Engineer: The target is a DUF3426 domain-containing protein from unclassified Nitrososphaerota, possibly just one domain of it: MPECAVELEGGEGAEVRGRVSVGYGGRYDGVSISAQVTGSNSLVSFESCNGRPAGGAKSRLFVPSGEMRDGVAEFVARVEPPVGGPHEIRVRAAIIEQHKEVESDTVFASRG

The starting antibody Fv, numbered sequentially along each chain, is: VH: EVKLVESGGDLVKPGGSLKLSCAASGFTFSDYYMSWVRQTPDKRLEWVATINANGGDTYYPDSVKGRFTISRDNAKNTLYLQIDSLKSEDTAIYFCARNYLPRVMGYWGQGTSVTVSS VL: DIVMTQSPATLSVTPGDRVSLSCRASQTIRTSLHWYQQKSHESPRLLIKFASKLASGIPSRFSGSGSGSDFTLSINSVEPEDVGVYYCQNGFEYPLTFGGGTKLEIK

This is the structural model for those sequences.
């Protein structure tokens, strides 16, 4: 089974940039990207994906397979409100096929 | 058992052409991106082409762009590399690779040898 | 183009040694760094993907670390079958580029 992978830009501040890659060439609905902050009540708000506005989606963004570029979704998000102290950002992406997750990946980033 | 078997490597003169083939078996070929990577006599590796699963998108470095053409026939489970206007620096072992992700070569064939010499 | 620089060029070790191989990228590639192993007379095989994730079937004595531009492949107890050349690869953006390799030998 081809894979799903998440990468986060090493970063600072409230900005969260990442890339989701999917190696699957068959039909799938899209990719679900979820992001959560631990150590704070702040939420992750998705600003854009592949240069398209994401509508400020909170904690979860769905990227239809037709919006993937070469199997890739490049997203920009923001922690709102910003967190001043230590916290962790958990990002998970999952390939959705026929309304079910078939492969997923999770990464963590430490901030503060 | 996953198998990738390259063929078509030969000794050719500068300016010549070759078509390399890679026969795939043991997996659903049409689900995967595929790549060609070459290893020059000094043992350096150089990526030379990638093709997506349906064959609609292809990618090349500038060093081979315009001279190399990657293609696939999903009905025959075969990947191809047409190499034209051959130069001495194209001398290498050419590997066929199955990509787990578009930019990760997960499984490699045994290679086929191309020598460009006057 | 992203230039990948590996050091040392050759590393001579005794079985059981812990070793580390270095790979540096000319610009940030986040964690899109992949490692391949090529034994004598064999094709390369994927060893580690995304800096730290072991590929299927790779022994746990191998590990990887790093992000941004500096990466390390570690073998915590070298075995004789680990002899070969290790390559790192930029997977962040096209063109995909490889380091020059580190040859691992037994003394």
């Amino acid at each position: 089974m081809p894979e799903c992978a998440v990468e986060l830009e090493g970063g600072e501040g409230a900005e969260v940039r990442g890339r989701v890659s999917v190696g699957y060439g068959g039909r799938y609905d899209g990719v679900s990207i979820s992001a959560q902050v631990t150590g704070s009540n702040s939420l992750v708000s998705f600003e854009s994906c592949n240069g398209r506005p994401a509508g400020g989606a909170k904690s979860r963004l769905f990227v239809p397979s037709g919006e993937m570029r070469d199997g890739v979704a490049e997203f920009v998000a923001r922690v709102e409100p910003p967190v001043g102290g230590p916290h962790e950002i958990r990002v998970r992406a999952a390939i959705i096929e026929q309304h079910k997750e078939v492969e997923s990946d999770t990464v963590f980033a430490s901030r503060g | 058992e996953v198998k990738l078997v390259e063929s078509g490597g030969d000794l050719v003169k500068p300016g010549g052409s070759l078509k390399l083939s890679c026969a795939a078996s043991g997996f659903t070929f049409s689900d995967y991106y595929m790549s060609w990577v070459r290893q020059t006599p000094d043992k350096r590796l150089e990526w030379v082409a990638t093709i997506n699963a349906n064959g609609g998108d292809t990618y090349y470095p500038d060093s081979v762009k315009g001279r190399f053409t990657i293609s696939r026939d999903n009905a025959k489970n075969t990947l191809y590399l047409q190499i034209d206007s051959l130069k001495s620096e194209d001398t290498a072992i050419y590997f066929c690779a199955r990509n787990y992700l578009p930019r990760v070569m997960g499984y490699w064939g045994q290679g086929t040898s191309v020598t460009v010499s006057s | 183009d992203i230039v990948m620089t590996q050091s040392p060029a050759t590393l001579s070790v005794t079985p059981g040694d812990r070793v580390s191989l270095s790979c540096r990228a000319s610009q940030t590639i986040r964690t899109s760094l992949h490692w391949y192993q090529q034994k004598s007379h064999e094709s390369p095989r994927l060893l580690i993907k995304f800096a730290s994730k072991l590929a299927s079937g790779i022994p746990s004595r191998f590990s990887g670390s790093g992000s941004g531009s500096d990466f390390t492949l570690s073998i915590n107890s070298v075995e004789p079958e680990d002899v070969g050349v290790y390559y790192c690869q930029n997977g962040f953006e096209y063109p995909l580029t490889f380091g020059g390799g580190t040859k691992l030998e037994i003394k």

Analyst: All structures and binding effects here are predictions and may be mistaken.

Engineer: What does heavy P102L do? This CDR-H3 proline rests against the target's Val22 and Asp70.

Analyst: It is predicted to weaken binding, and no reliable pose emerges. Proline's compact ring may hold the loop in a shape that leucine cannot maintain.

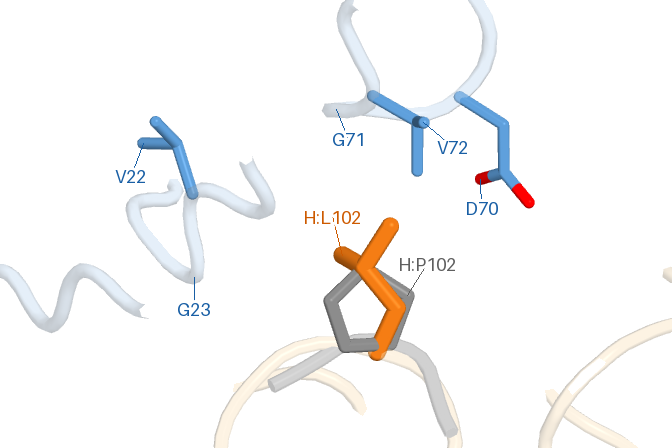
Heavy P102L near target Val22, Gly23 and Asp70, with the old side chain gray, the new one orange and target residues blue. These views use one predicted model apiece and draw its polar contacts as dashes; the text counts only contacts that most of the models share.

Engineer: Next door, heavy Leu101 lies against the target's Glu3, Ser21 and Val22. What about L101H?

Analyst: Binding is predicted to weaken, with no dependable placement of the antibody. Histidine may be too polar for a spot where leucine makes nonpolar contact.

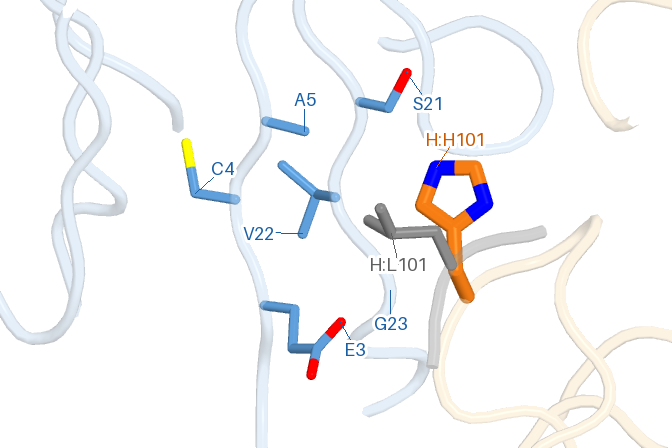
Heavy L101H near target Glu3, Ser21 and Val22.

Engineer: In CDR-L3, light Tyr94 hydrogen-bonds to the target's Asp70. How does Y94T fare?

Analyst: The edit is predicted to weaken binding, and the pose becomes uncertain. Threonine also has a hydroxyl, but is probably too short to reach the aspartate.

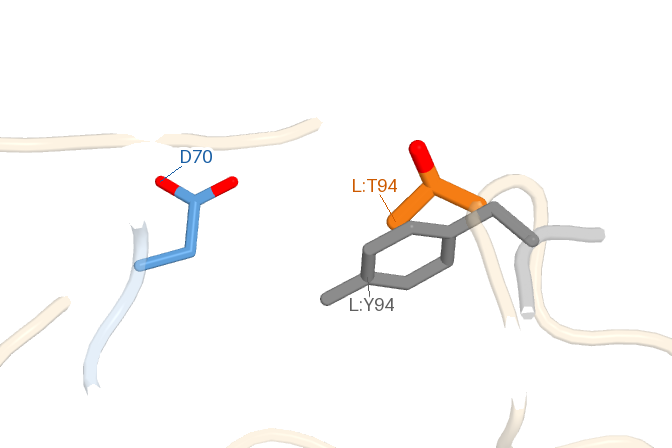
Light Y94T with target Asp70.

Engineer: Light Arg30 in CDR-L1 touches the target's Glu9, forms a salt bridge with Glu74 and sits near the like-charged Arg19. And R30K?

Analyst: Weaker binding is predicted, without a trustworthy pose. Lysine keeps the charge, so arginine's longer reach or broad, flat end may matter.

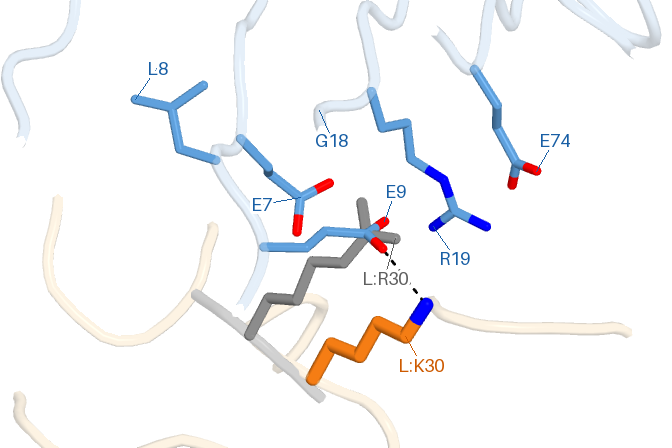
Light R30K near target Glu9, Arg19 and Glu74.

Engineer: Light Gly91 in CDR-L3 only grazes the target's Arg19. What happens with G91N?

Analyst: It is predicted to weaken binding, leaving the arrangement unresolved. So marginal a contact doesn't explain that, though the loop may need glycine's small size or flexibility.

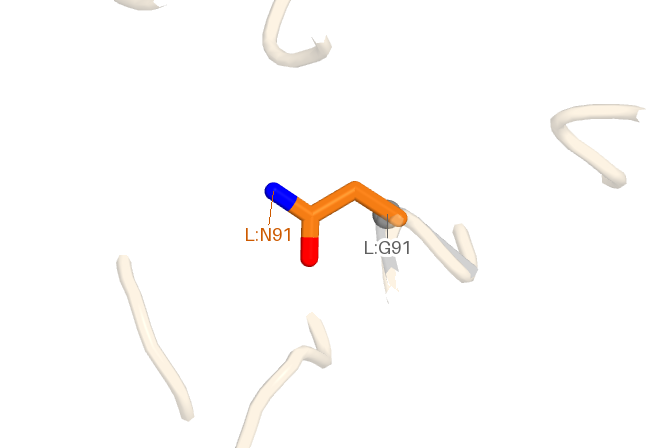
Light G91N, with no target residue close enough to draw.

Engineer: Heavy Tyr100 in CDR-H3 leans on the target's Glu3, and their backbones hydrogen-bond. What about Y100R?

Analyst: This is predicted to strengthen binding, and the variant becomes the baseline. Arg100 keeps those contacts, adding a salt bridge to Glu3 and a hydrogen bond to the target's Met1 backbone. Heavy Tyr33 also picks up target Gly23, while heavy Leu101 reaches Cys4 and Ala5. Pairing a positive charge with the glutamate is the likely benefit.

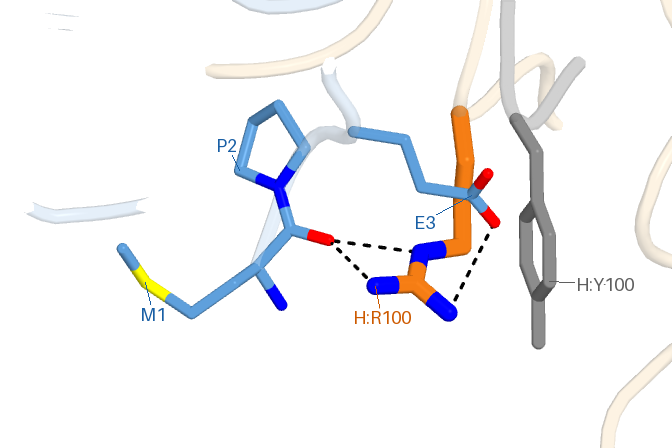
Heavy Y100R near target Met1, Pro2 and Glu3.

Engineer: Light Arg30 now forms salt bridges with the target's Glu9 and Glu74, still close to Arg19. What does R30Y do?

Analyst: Predicted binding is essentially unchanged, so the baseline stays. Tyrosine lies against Glu9 without the salt bridges. Relief from repulsion by Arg19 may offset their loss.

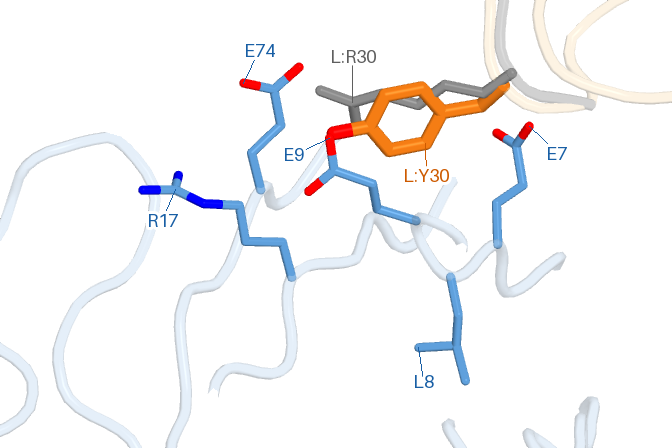
Light R30Y near target Glu7, Glu9 and Glu74.

Engineer: Light Phe50 in CDR-L2 covers the target's Ala5 and Glu7. How about F50N?

Analyst: The prediction is weaker binding, with no convincing pose. A small, polar asparagine probably cannot replace the ring's broad contact with that strand.

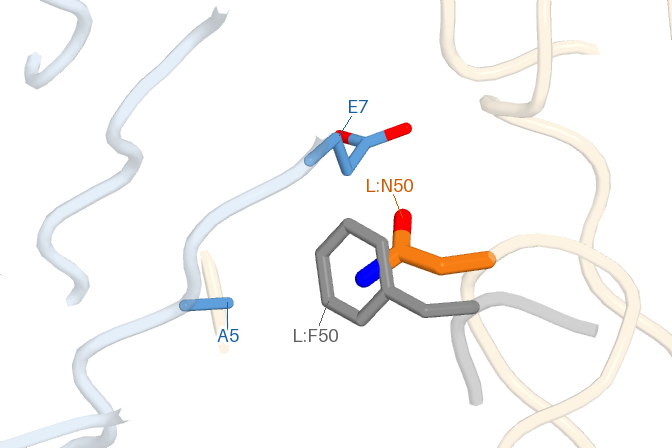
Light F50N near target Ala5 and Glu7.

Engineer: Light Tyr94 both touches and hydrogen-bonds to the target's Asp70. What comes of Y94R?

Analyst: Binding is predicted to strengthen, and this edit joins heavy Y100R in the baseline. Arg94 forms a salt bridge with Asp70, apparently supplying both the reach threonine lacks and a complementary charge. That seems to outweigh lost contacts from heavy Tyr33, Arg100 and Leu101 to target Gly23, Met1 and Cys4, respectively.

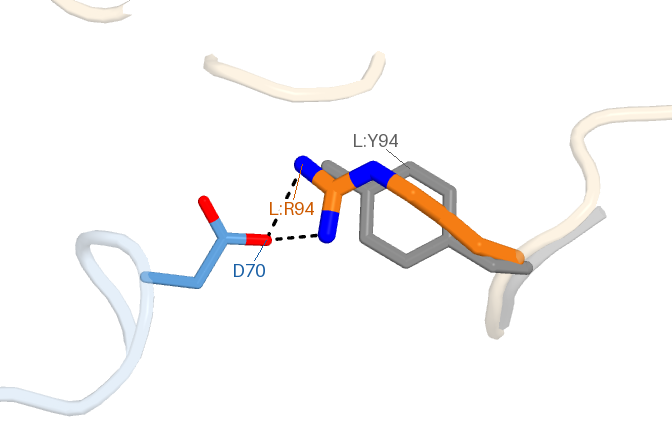
Light Y94R with target Asp70.

Engineer: On this baseline, light Arg30 still pairs with the target's Glu9 and Glu74, near Arg19. What does R30Y do here?

Analyst: This time it is predicted to weaken binding. Tyrosine again touches Glu9 and gives up the salt bridges, although the heavy-chain contacts with target Gly23, Met1 and Cys4 return. The contacts don't explain why the two backgrounds differ, but tyrosine is evidently an unreliable substitute.

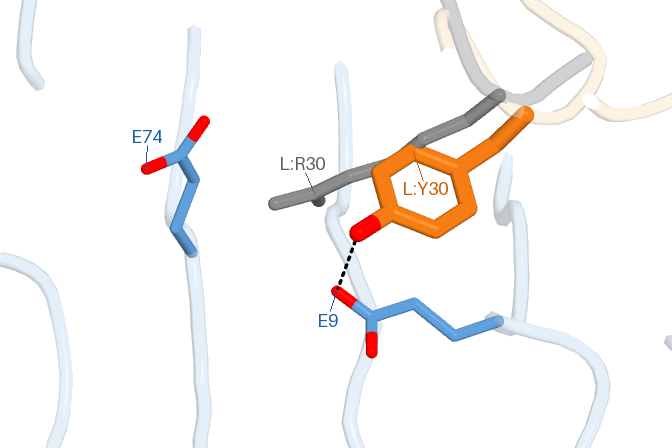
Light R30Y near target Glu9 and Glu74.

Engineer: Heavy Leu101 currently touches the target's Glu3, Ala5, Ser21 and Val22. How does L101H fare in this setting?

Analyst: It is predicted to weaken binding sharply, and again no credible pose appears. Burying histidine's polar nitrogens without suitable partners could be the cost.

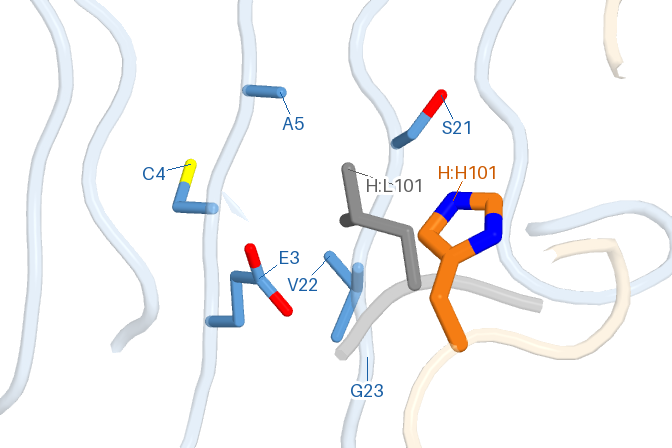
Heavy L101H near target Glu3, Ala5, Ser21 and Val22.

Engineer: Heavy Arg100 holds the target's Glu3 through a backbone hydrogen bond and a salt bridge. What if R100Y restores the tyrosine?

Analyst: The reversal is predicted to weaken binding. Tyrosine touches and hydrogen-bonds to Glu3, but the salt bridge goes, as does the one from light framework Lys49 to the same glutamate. This supports the idea that Glu3 favors positive partners.

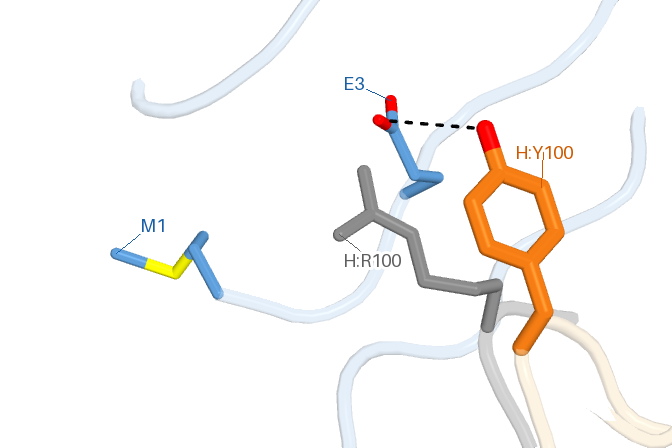
Heavy R100Y near target Met1 and Glu3.

Engineer: And heavy L101F, replacing the leucine that meets the target's Glu3, Ala5, Ser21 and Val22?

Analyst: That is predicted to strengthen binding greatly, making it the new baseline. Phenylalanine keeps those contacts and extends to target Cys4 and Gly23. A larger nonpolar side chain probably fills the space between the strands better; given histidine's results, a ring alone is not enough.

Nearby, heavy Asp31 gains a backbone hydrogen bond with target Gly26, heavy Tyr33 meets Gly25, and heavy Arg100 regains the Met1 backbone. Heavy Tyr32 loses its bond to Met1, and heavy Pro102 its contact with Val22.

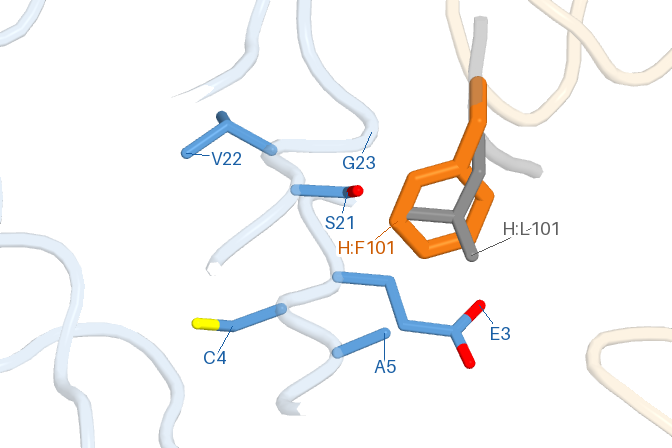
Heavy L101F near target Glu3, Cys4, Ala5, Ser21, Val22 and Gly23.

Engineer: Light Phe92 in CDR-L3 rests on the target's Arg19 and makes a backbone hydrogen bond to it. What about F92S?

Analyst: Predicted binding stays about level, and the baseline keeps phenylalanine. Serine retains the hydrogen bond without the packing, suggesting the ring contributes little.

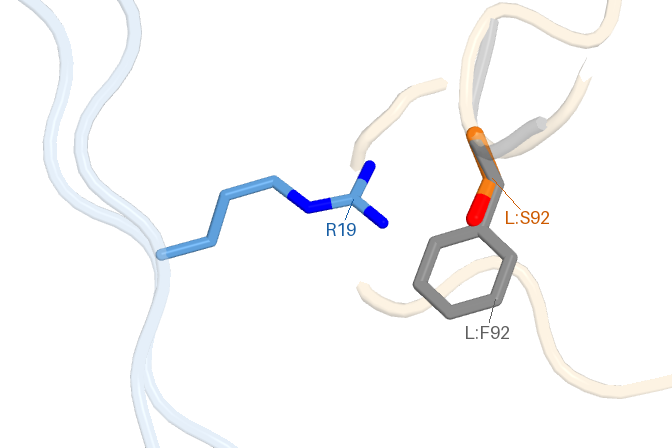
Light F92S with target Arg19.

Engineer: And light F92P, at that same contact with the target's Arg19?

Analyst: Proline is predicted to weaken binding. The backbone bond survives, and heavy Tyr33, Tyr59 and Arg103 gain hydrogen bonds to target Asp70, but light Arg30 loses its salt bridge with Glu74. Since serine is tolerated, proline's rigidity is a likelier cause than the missing phenyl ring.

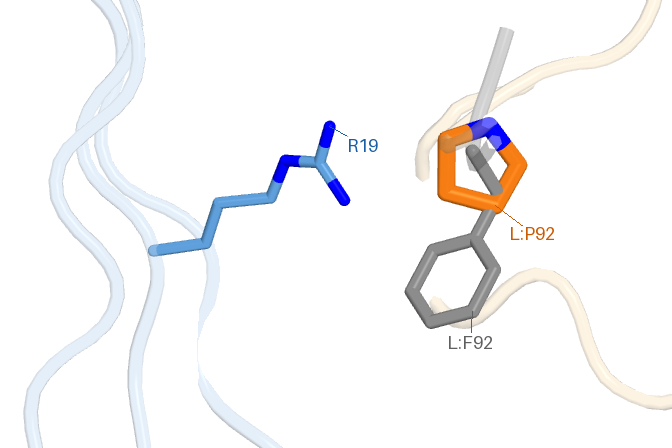
Light F92P with target Arg19.

Engineer: Which design is best overall?

Analyst: The one combining heavy Y100R, heavy L101F and light Y94R. It has a confidently modelled interface and is predicted to bind far more strongly than the start: VH: EVKLVESGGDLVKPGGSLKLSCAASGFTFSDYYMSWVRQTPDKRLEWVATINANGGDTYYPDSVKGRFTISRDNAKNTLYLQIDSLKSEDTAIYFCARNRFPRVMGYWGQGTSVTVSS VL: DIVMTQSPATLSVTPGDRVSLSCRASQTIRTSLHWYQQKSHESPRLLIKFASKLASGIPSRFSGSGSGSDFTLSINSVEPEDVGVYYCQNGFERPLTFGGGTKLEIK

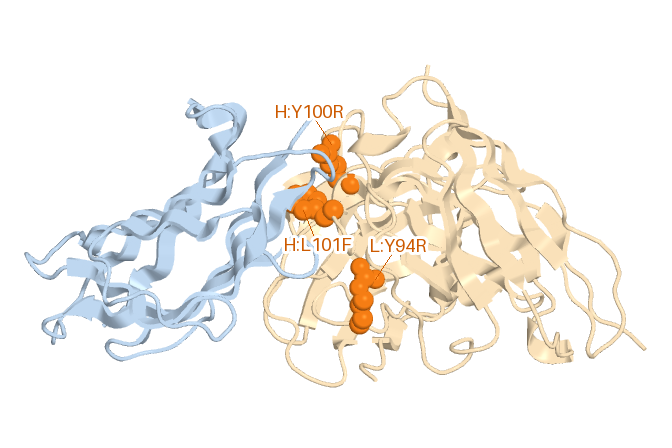
The whole final complex, with the target pale blue, the binder pale orange and side chains that differ from the start as orange spheres.

Engineer: So what does this target want from a binder?

Analyst: The predictions favor a large nonpolar ring at heavy 101, spanning the target's Glu3 to Ala5 and Ser21 to Gly23, together with positive charges facing its acidic residues. That means arginine at heavy 100 for Glu3, at light 94 for Asp70 and, less decisively, at light 30 near Glu9 and Glu74.

They also favor keeping light Phe50 over target Ala5 and Glu7, and heavy Pro102 and light Gly91, probably for loop shape. Light 92 seems to need its backbone bond to target Arg19 more than a large side chain. They argue against histidine at heavy 101, small polar replacements at light 50 or 94, lysine or tyrosine at light 30, and proline at light 92.